# A nanobody against a bacterial Sel1 repeat protein

Picture a tyrosine on a helix, offering a broad ring for packing and a hydroxyl for hydrogen bonds. It belongs to today's target, a bacterial Sel1 repeat family protein, and our binder is a nanobody. Every structure and outcome here comes from computer prediction, and none from the bench.

The target: MILADYIAGEEANQRGDRQTAFQEFYAAAQKGDGRAYGKLGSMYLYGLGTKKDYHQAYIWFHMGYLTGERESERFRDAASSMMNRKEYLKAVDAAEIQRVKLNLGTEPPQQMPPKPNR

The starting nanobody: QVQLQESGGGLVQAGGSLRLSCAASEHIFSTYDIGWFRQAPGKEREFVAAISRIFGIAYYADSVKGRFTISRDNAKRTQYLQMSSLKPEDTAVYYCAASRDLLGFLPGSDIDYWGQGTQVTVSS

In silico complex, binder last:
């Protein structure tokens, strides 16, 4: 169940079980739980519970961006900067495939004020 | 003027454990991501661990994975680094560090605030 996967991921994360946290956040993200997108992207970016993977990090940060998670845009762009042009173009194509799988729009659903920086 | 203050360093035998503390000002604790670096004699400062406020996830260098754990105590505005299964290679000055977000902990990035450092020595 979508809510159970995300919550199980949070619980595993709190106890430091990175492999379980990754597996549960991955499952939640694949089922369309947008709360998991940025977390999954960051786990790929830093290799937490999974092998470091800038291609996958790009994909999931892009999904986060499309759901209105403003911070995910910067992290997506950071992941792209770690890839050469050929790798980047493959990641863009893969992100489009994932967007379609998740039935997301091509732009964030609505404009929201950015979180205040402090 | 001190934004970050480490404590808890000391001498410990290999295989032992030690907990470091990083006390932060209210502004730093509430608005910055806090992490840890270390510097062994004659070596460059290296990333150890950080926790992201945005994603709520702790990140660790490969060299400390499975041995070190970050945690926070919001009431004390303190972040802890629990170190277990310590090795002589962990001997270093440990610094807490603050960045506006997790990207500051990537190689080549700038850290906004540094603590004074605390010495950890692991004997064989």
């Amino acid at each position: 169940m979508i809510l159970a996967d995300y919550i199980a991921g949070e619980e595993a994360n709190q106890r430091g079980d990175r492999q379980t946290a990754f597996q549960e956040f991955y499952a939640a993200a694949q089922k369309g739980d947008g709360r998991a997108y940025g977390k999954l992207g960051s786990m790929y970016l830093y290799g937490l519970g999974t092998k470091k993977d800038y291609h996958q990090a790009y994909i999931w940060f892009h999904m986060g961006y499309l759901t209105g998670e403003r911070e995910s845009e910067r992290f997506r762009d950071a992941a792209s900067s770690m890839m050469n042009r050929k790798e980047y173009l493959k990641a863009v194509d893969a992100a489009e495939i994932q967007r379609v799988k998740l039935n997301l729009g091509t732009e964030p659903p609505q404009q929201m004020p950015p979180k205040p920086n402090r | 003027q001190v934004q970050l203050q480490e404590s808890g360093g000391g001498l410990v035998q290999a295989g032992g454990s030690l907990r470091l503390s990083c006390a932060a000002s209210e502004h730093i604790f509430s608005t910055y991501d806090i992490g840890w670096f270390r510097q062994a004699p004659g070596k460059e400062r290296e990333f150890v661990a950080a926790i992201s406020r945005i994603f709520g996830i702790a990140y660790y260098a490969d060299s400390v994975k499975g041995r070190f754990t970050i945690s926070r105590d919001n009431a004390k505005r303190t972040q802890y680094l629990q170190m277990s299964s310590l090795k002589p290679e962990d001997t270093a000055v440990y610094y807490c560090a603050a960045s506006r977000d997790l990207l500051g902990f990537l190689p080549g990035s700038d850290i906004d605030y540094w603590g004074q450092g605390t010495q950890v020595t692991v004997s064989s």

We number each chain sequentially, without an antibody scheme. That tyrosine is target Y46, and the nanobody meets the mostly helical site mainly through its CDR2 and CDR3 loops. Each mutant is built on, and compared with, the baseline: our best design so far.

## 1. I57F/D101E

We begin with I57F/D101E. In CDR2, I57 lies against target K39 and M43. In CDR3, D101 forms a salt bridge with target R74 and touches F75. This mutant is predicted to bind far worse, with no reliable placement on the target. Both side chains grow, so crowding is plausible, but we cannot blame either alone.

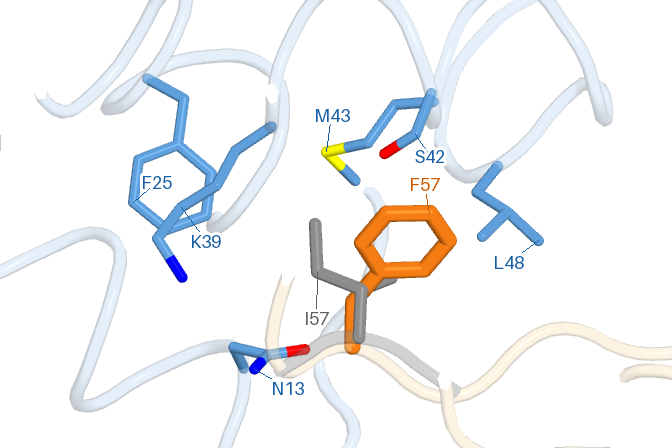
I57F laid onto the earlier pose near target K39 and M43, with the old side chain gray, the new one orange and target residues blue. The close-ups each come from a single predicted structure, whose polar contacts are dashed; some don't hold up in repeat predictions, and the text doesn't count them.

## 2. R100S

Next is R100S, in CDR3, where the arginine only grazes target N117. We get weaker predicted binding than the baseline's, and an uncertain pose. So faint a contact hardly explains that; perhaps a long, positive side chain supports the loop.

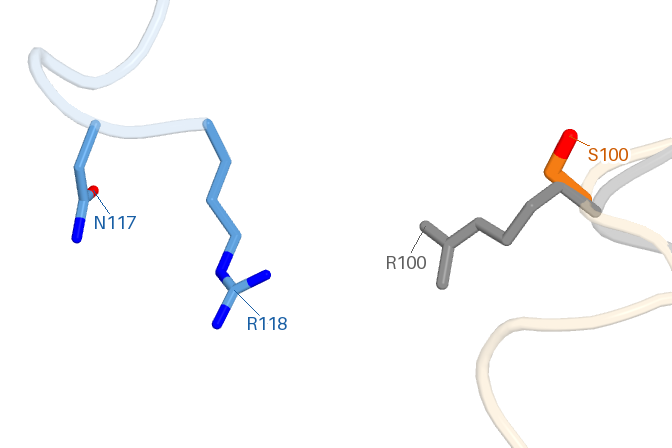
R100S beside target N117 and R118.

## 3. R100K/L103N

Let's talk about R100K/L103N. Besides that arginine, it replaces a CDR3 leucine resting on target R74, F75 and A78. Predicted binding hardly changes, and the baseline stays. K100 brushes target R74, and N103 finds no steady partner. Framework K65 reaches target G16, while binder Y59 stops packing on S42. The leucine's contacts look dispensable, at least in this combination.

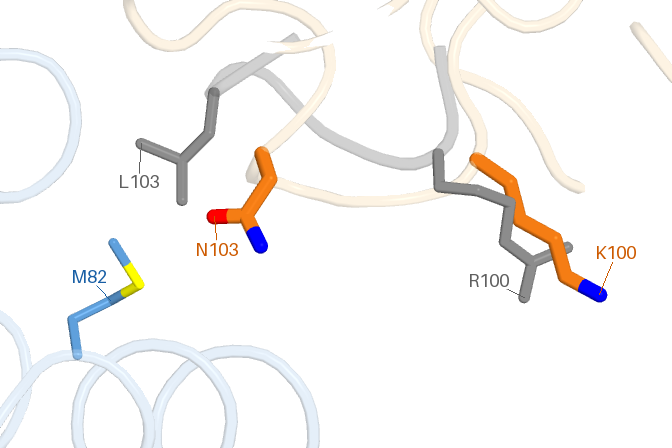
R100K/L103N near target M82, with the old binder laid onto the new pose.

## 4. Y59W

Y59W changes a CDR2 tyrosine that hydrogen-bonds to target S42 and nestles against S42, Y46 and L48. The mutant is expected to bind worse. Its pose is unresolved, but tryptophan lacks the hydroxyl and may be too wide here.

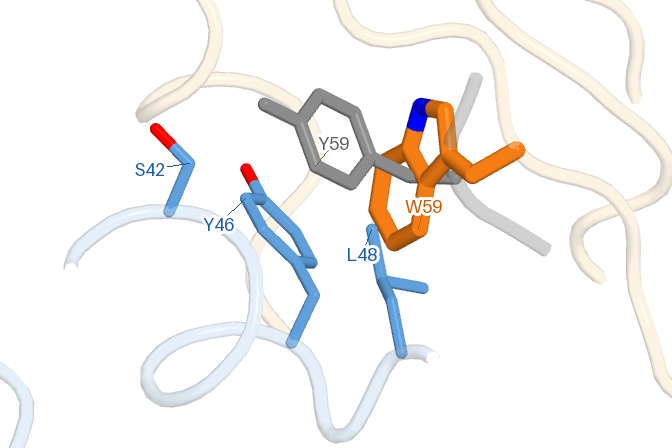
Y59W among target S42, Y46 and L48.

## 5. I57T

With I57T, we return to the isoleucine on target K39 and M43. Modelled binding is less tight than the baseline's, and no dependable pose emerges. Threonine keeps the branch but is shorter and polar, probably a poorer cover for methionine and lysine's hydrocarbon stem.

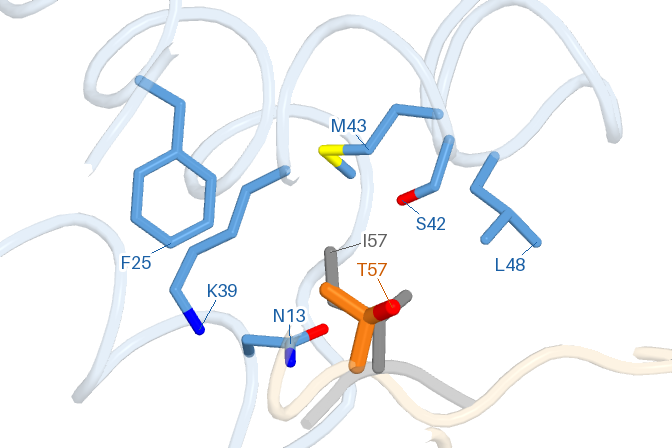
I57T near target K39 and M43.

## 6. D101P

Now consider D101P, at the aspartate that pairs with target R74 and touches F75. It hurts predicted binding, and the placement becomes doubtful. Proline removes the charge and constrains the backbone; either could be responsible.

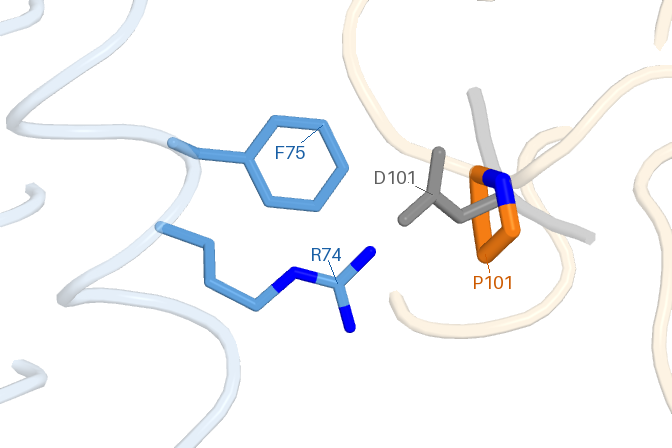
D101P beside target R74 and F75.

## 7. L102R

L102R replaces a CDR3 leucine that sits against target Y46 and F75, its backbone hydrogen-bonded to Y46. This mutant is predicted to bind far worse, without a convincing pose. A charged group probably suits this aromatic patch poorly, especially with target R74 nearby.

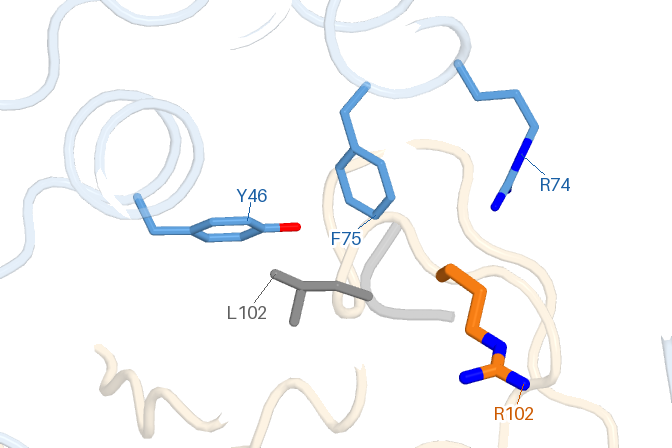
L102R laid onto the earlier pose, with target Y46, R74 and F75.

## 8. F55L

F55L takes us to CDR2, where the phenylalanine occupies a pocket of target G38, K39, S42, F61 and F75, with a backbone hydrogen bond to K39. Computed binding falls far below the baseline's, and no trustworthy pose remains. Leucine is hydrophobic too, but presumably cannot fill the space like a flat ring.

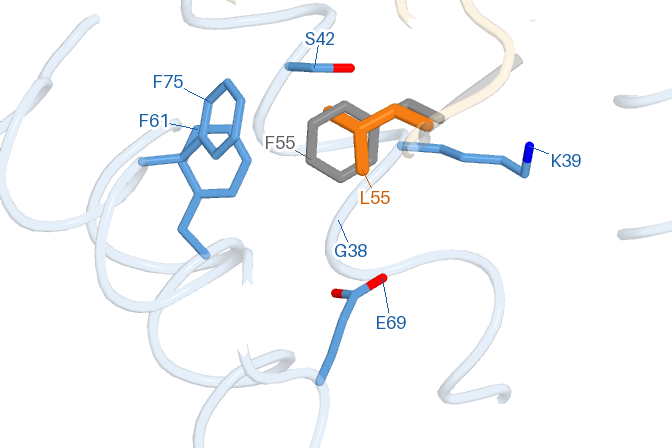
F55L laid onto the earlier pose, among target G38, K39, F61 and F75.

## 9. I54V/L103S

Let's look at I54V/L103S. I54, in CDR2, touches target E71, while L103 rests on target R74, F75 and A78. The pair helps predicted binding and becomes our baseline.

The pose shifts. V54 still touches target E71, and S103 just skims Y46. Binder Y59 leaves target S42 and gains R18, and binder K65 meets G16. The D101 salt bridge disappears, and binder R53 approaches the like-charged target R74. Smaller side chains may allow a better overall seating despite those costs, though this mutant cannot divide the credit.

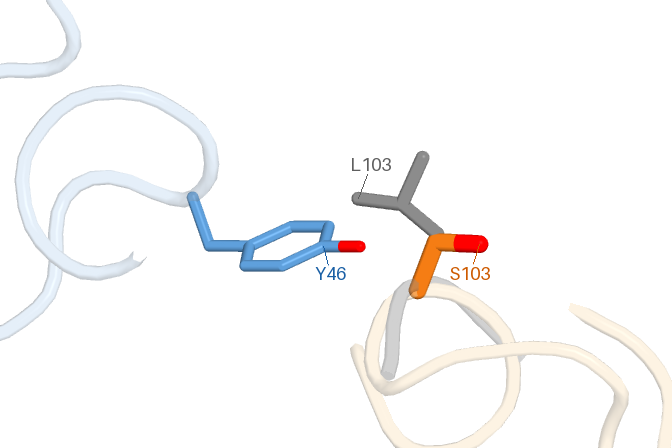
L103S near target Y46, with the old binder laid onto the new pose.

## 10. P107R

P107R changes a CDR3 proline with no steady target contact. The mutant is predicted to bind better, so we carry it forward. The arginine has no steady partner either, leaving the gain unexplained by contacts. Loop flexibility or overall charge might contribute.

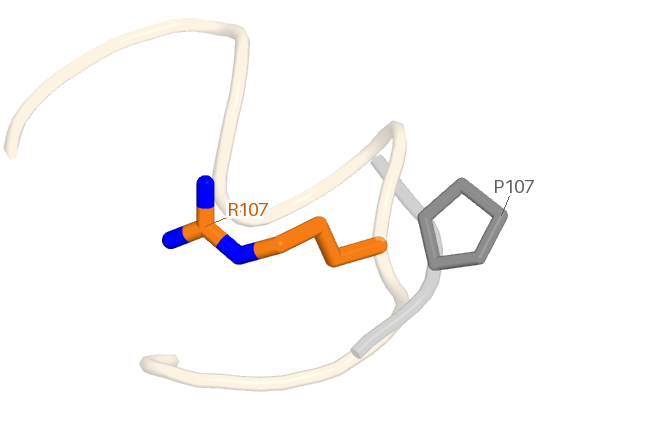
P107R, with no target residue close enough to draw.

## 11. S103L

S103L restores the original leucine, replacing a serine that now rests against target Y46. Expected binding is far weaker than the baseline's. Leucine also touches Y46, while binder Y60 loses a backbone hydrogen bond to target R18. This isolates position 103: with V54 and R107 present, the predictions prefer serine, perhaps because leucine's bulk hinders the shifted seating.

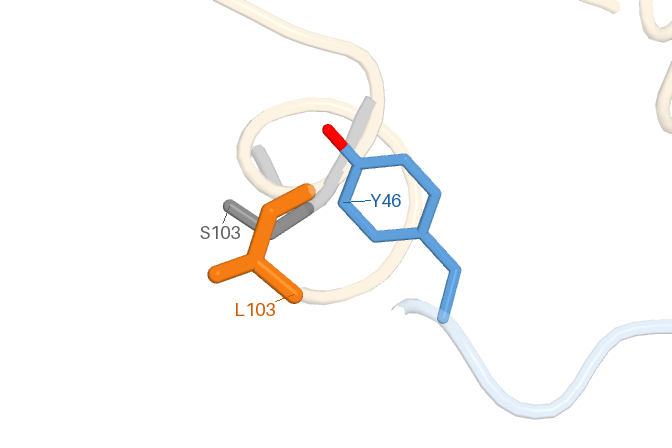
S103L beside target Y46.

## 12. F55S

Take F55S, at the ring enclosed by target G38, K39, S42, F61 and F75. It hurts predicted binding badly. The nanobody lands in a different pose, with S55 touching target L89 and hydrogen-bonding to D93. That suggests the ring anchors the binder at its site.

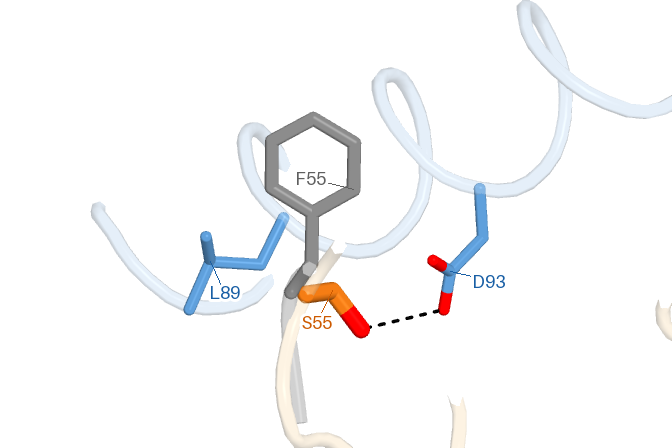
F55S near target L89 and D93, with the old binder laid onto the new pose.

## 13. L102D/S103P

L102D/S103P changes two neighbors that both lean on target Y46. This mutant is modelled as binding far worse. D102 has no steady contact, and P103 touches target F75 instead. Binder Y60 loses its bond to target R18, and binder K65 leaves G16. Losing hydrophobic cover on the tyrosine could explain it, but so could a stiffened loop.

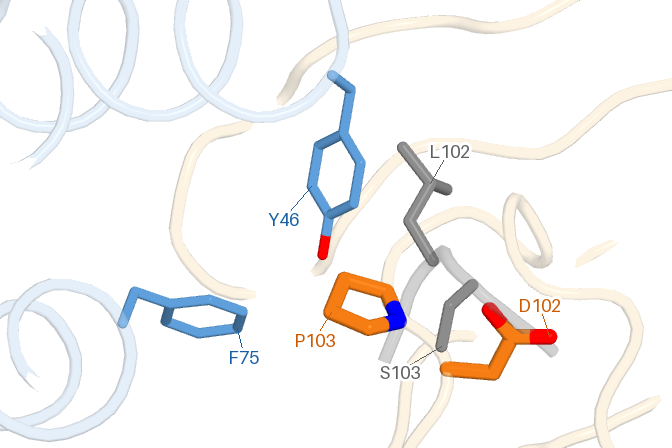
L102D/S103P near target Y46 and F75, with the old binder laid onto the new pose.

## 14. I57S/S103L

In I57S/S103L, we replace the isoleucine on target K39 and M43 and the serine on target Y46. Predicted binding is much less tight than the baseline's, with no settled pose. S103L alone already causes a large drop, so we learn little about I57S itself.

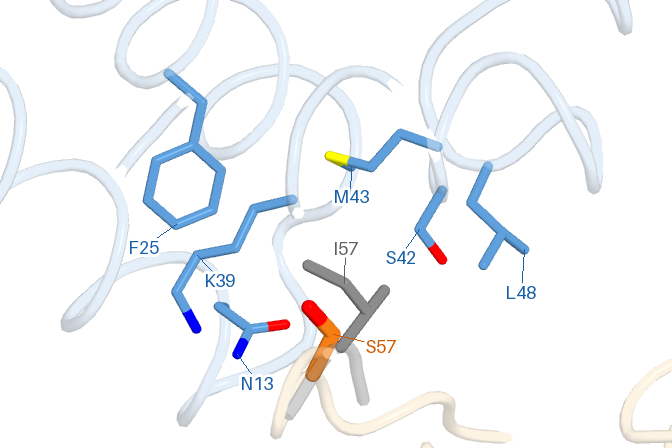
I57S laid onto the earlier pose, near target K39 and M43.

## 15. Y59N

Let's turn to Y59N, where the tyrosine currently lies against target R18 and L48. It leaves predicted binding about the same, and we keep the tyrosine. Asparagine still touches L48 and hydrogen-bonds to R18, while binder Y60 loses its own bond to R18. In this pose, a polar contact can apparently stand in for the ring.

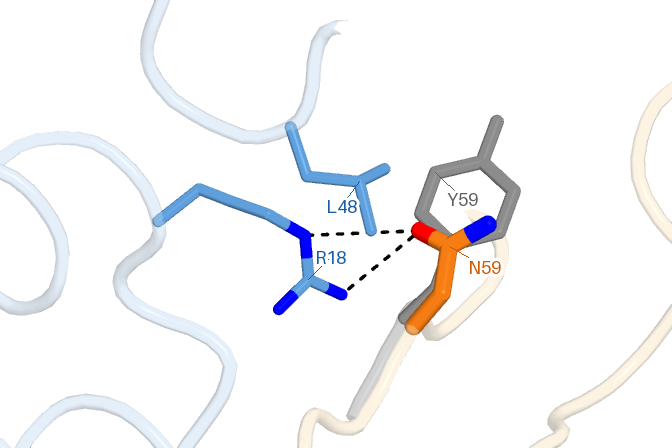
Y59N with target R18 and L48.

## 16. L102F

L102F changes the leucine resting on target Y46. The mutant is predicted to bind far better and becomes the baseline. F102 stays on Y46, and binder F55 gains target S72. A broad aromatic face probably matches the tyrosine more closely. The bond from binder Y60 to target R18 vanishes here too, so it seems inessential.

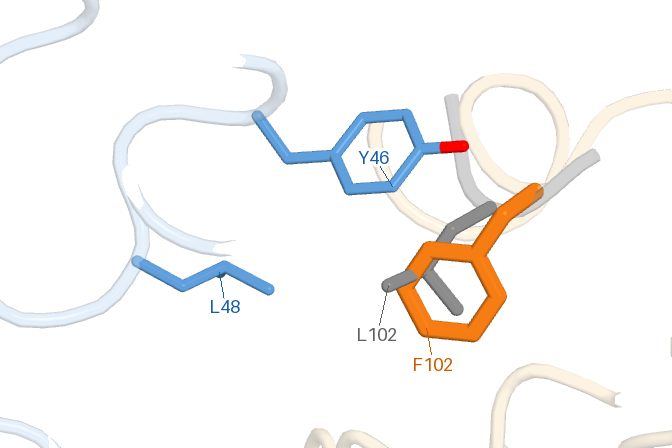
L102F beside target Y46 and L48.

## 17. F55M

F55M replaces the ring now surrounded by target G38, K39, F61, E69, S72 and F75. Computed binding is far weaker than the baseline's. Methionine keeps the backbone bond to K39 and much of the pocket, trading packing on K39 and S72 for S42 and E71. Reaching the walls is apparently insufficient; a rigid, flat shape seems to matter.

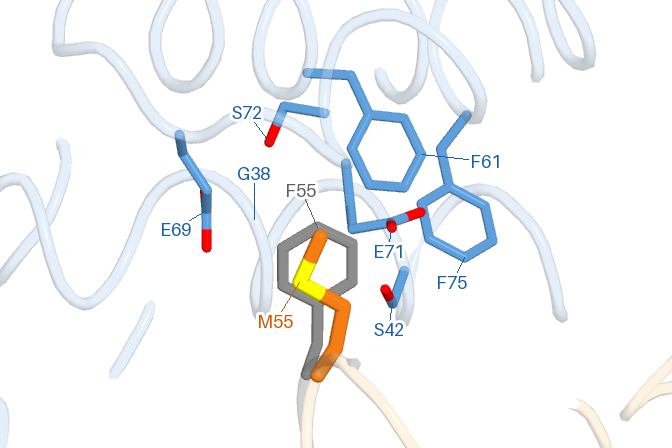
F55M among target G38, S42, F61, E71 and F75.

## 18. F102I

Let's talk about F102I, at the phenylalanine against target Y46. It hurts predicted binding sharply, and the baseline stays. Isoleucine still touches Y46, and binder L106 gains target L48, but binder F55 loses S72. As with leucine, an aliphatic side chain seems a poorer partner for the tyrosine.

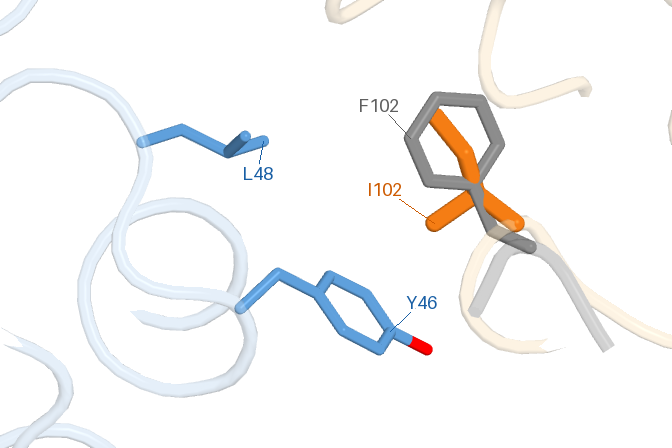
F102I beside target Y46 and L48.

## What this target wants

Our best design carries I54V/L102F/L103S/P107R. It is predicted to bind far better than the starting nanobody, with a confidently modelled interface.

Its sequence: QVQLQESGGGLVQAGGSLRLSCAASEHIFSTYDIGWFRQAPGKEREFVAAISRVFGIAYYADSVKGRFTISRDNAKRTQYLQMSSLKPEDTAVYYCAASRDFSGFLRGSDIDYWGQGTQVTVSS

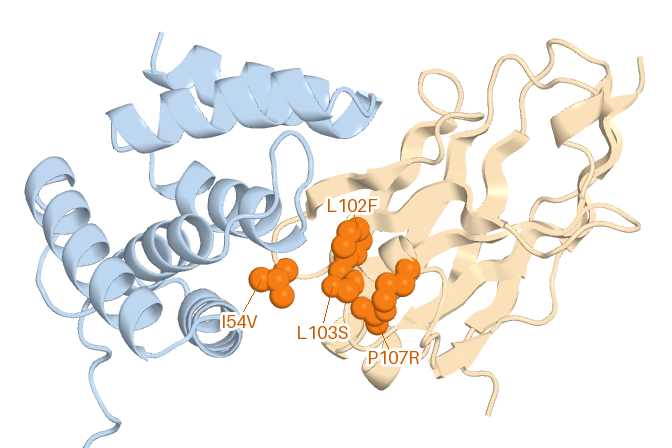
The final complex, with the target pale blue, the binder pale orange and the changed side chains as orange spheres.

The predictions favor two phenylalanines on the binder. F55 fills the pocket around target G38, K39, F61 and F75, where leucine, methionine and serine all fare much worse. F102 meets target Y46, with binder L106 alongside. Between the target's K39 and M43, they favor the binder's hydrophobic I57 over threonine. Backbone hydrogen bonds from binder F55 to target K39, and from binder G56 and A58 to target N13, complete the CDR2 contact.

Around that core, they favor serine over leucine at binder position 103 and arginine over proline at 107, while V54 is never tested alone. Binder position 59 accepts tyrosine or asparagine in the shifted pose. In the starting pose, W59, S100 and P101 are all disfavored. Above all, the predictions advise against giving up either ring, putting a charge at 102, or restoring leucine's bulk at 103.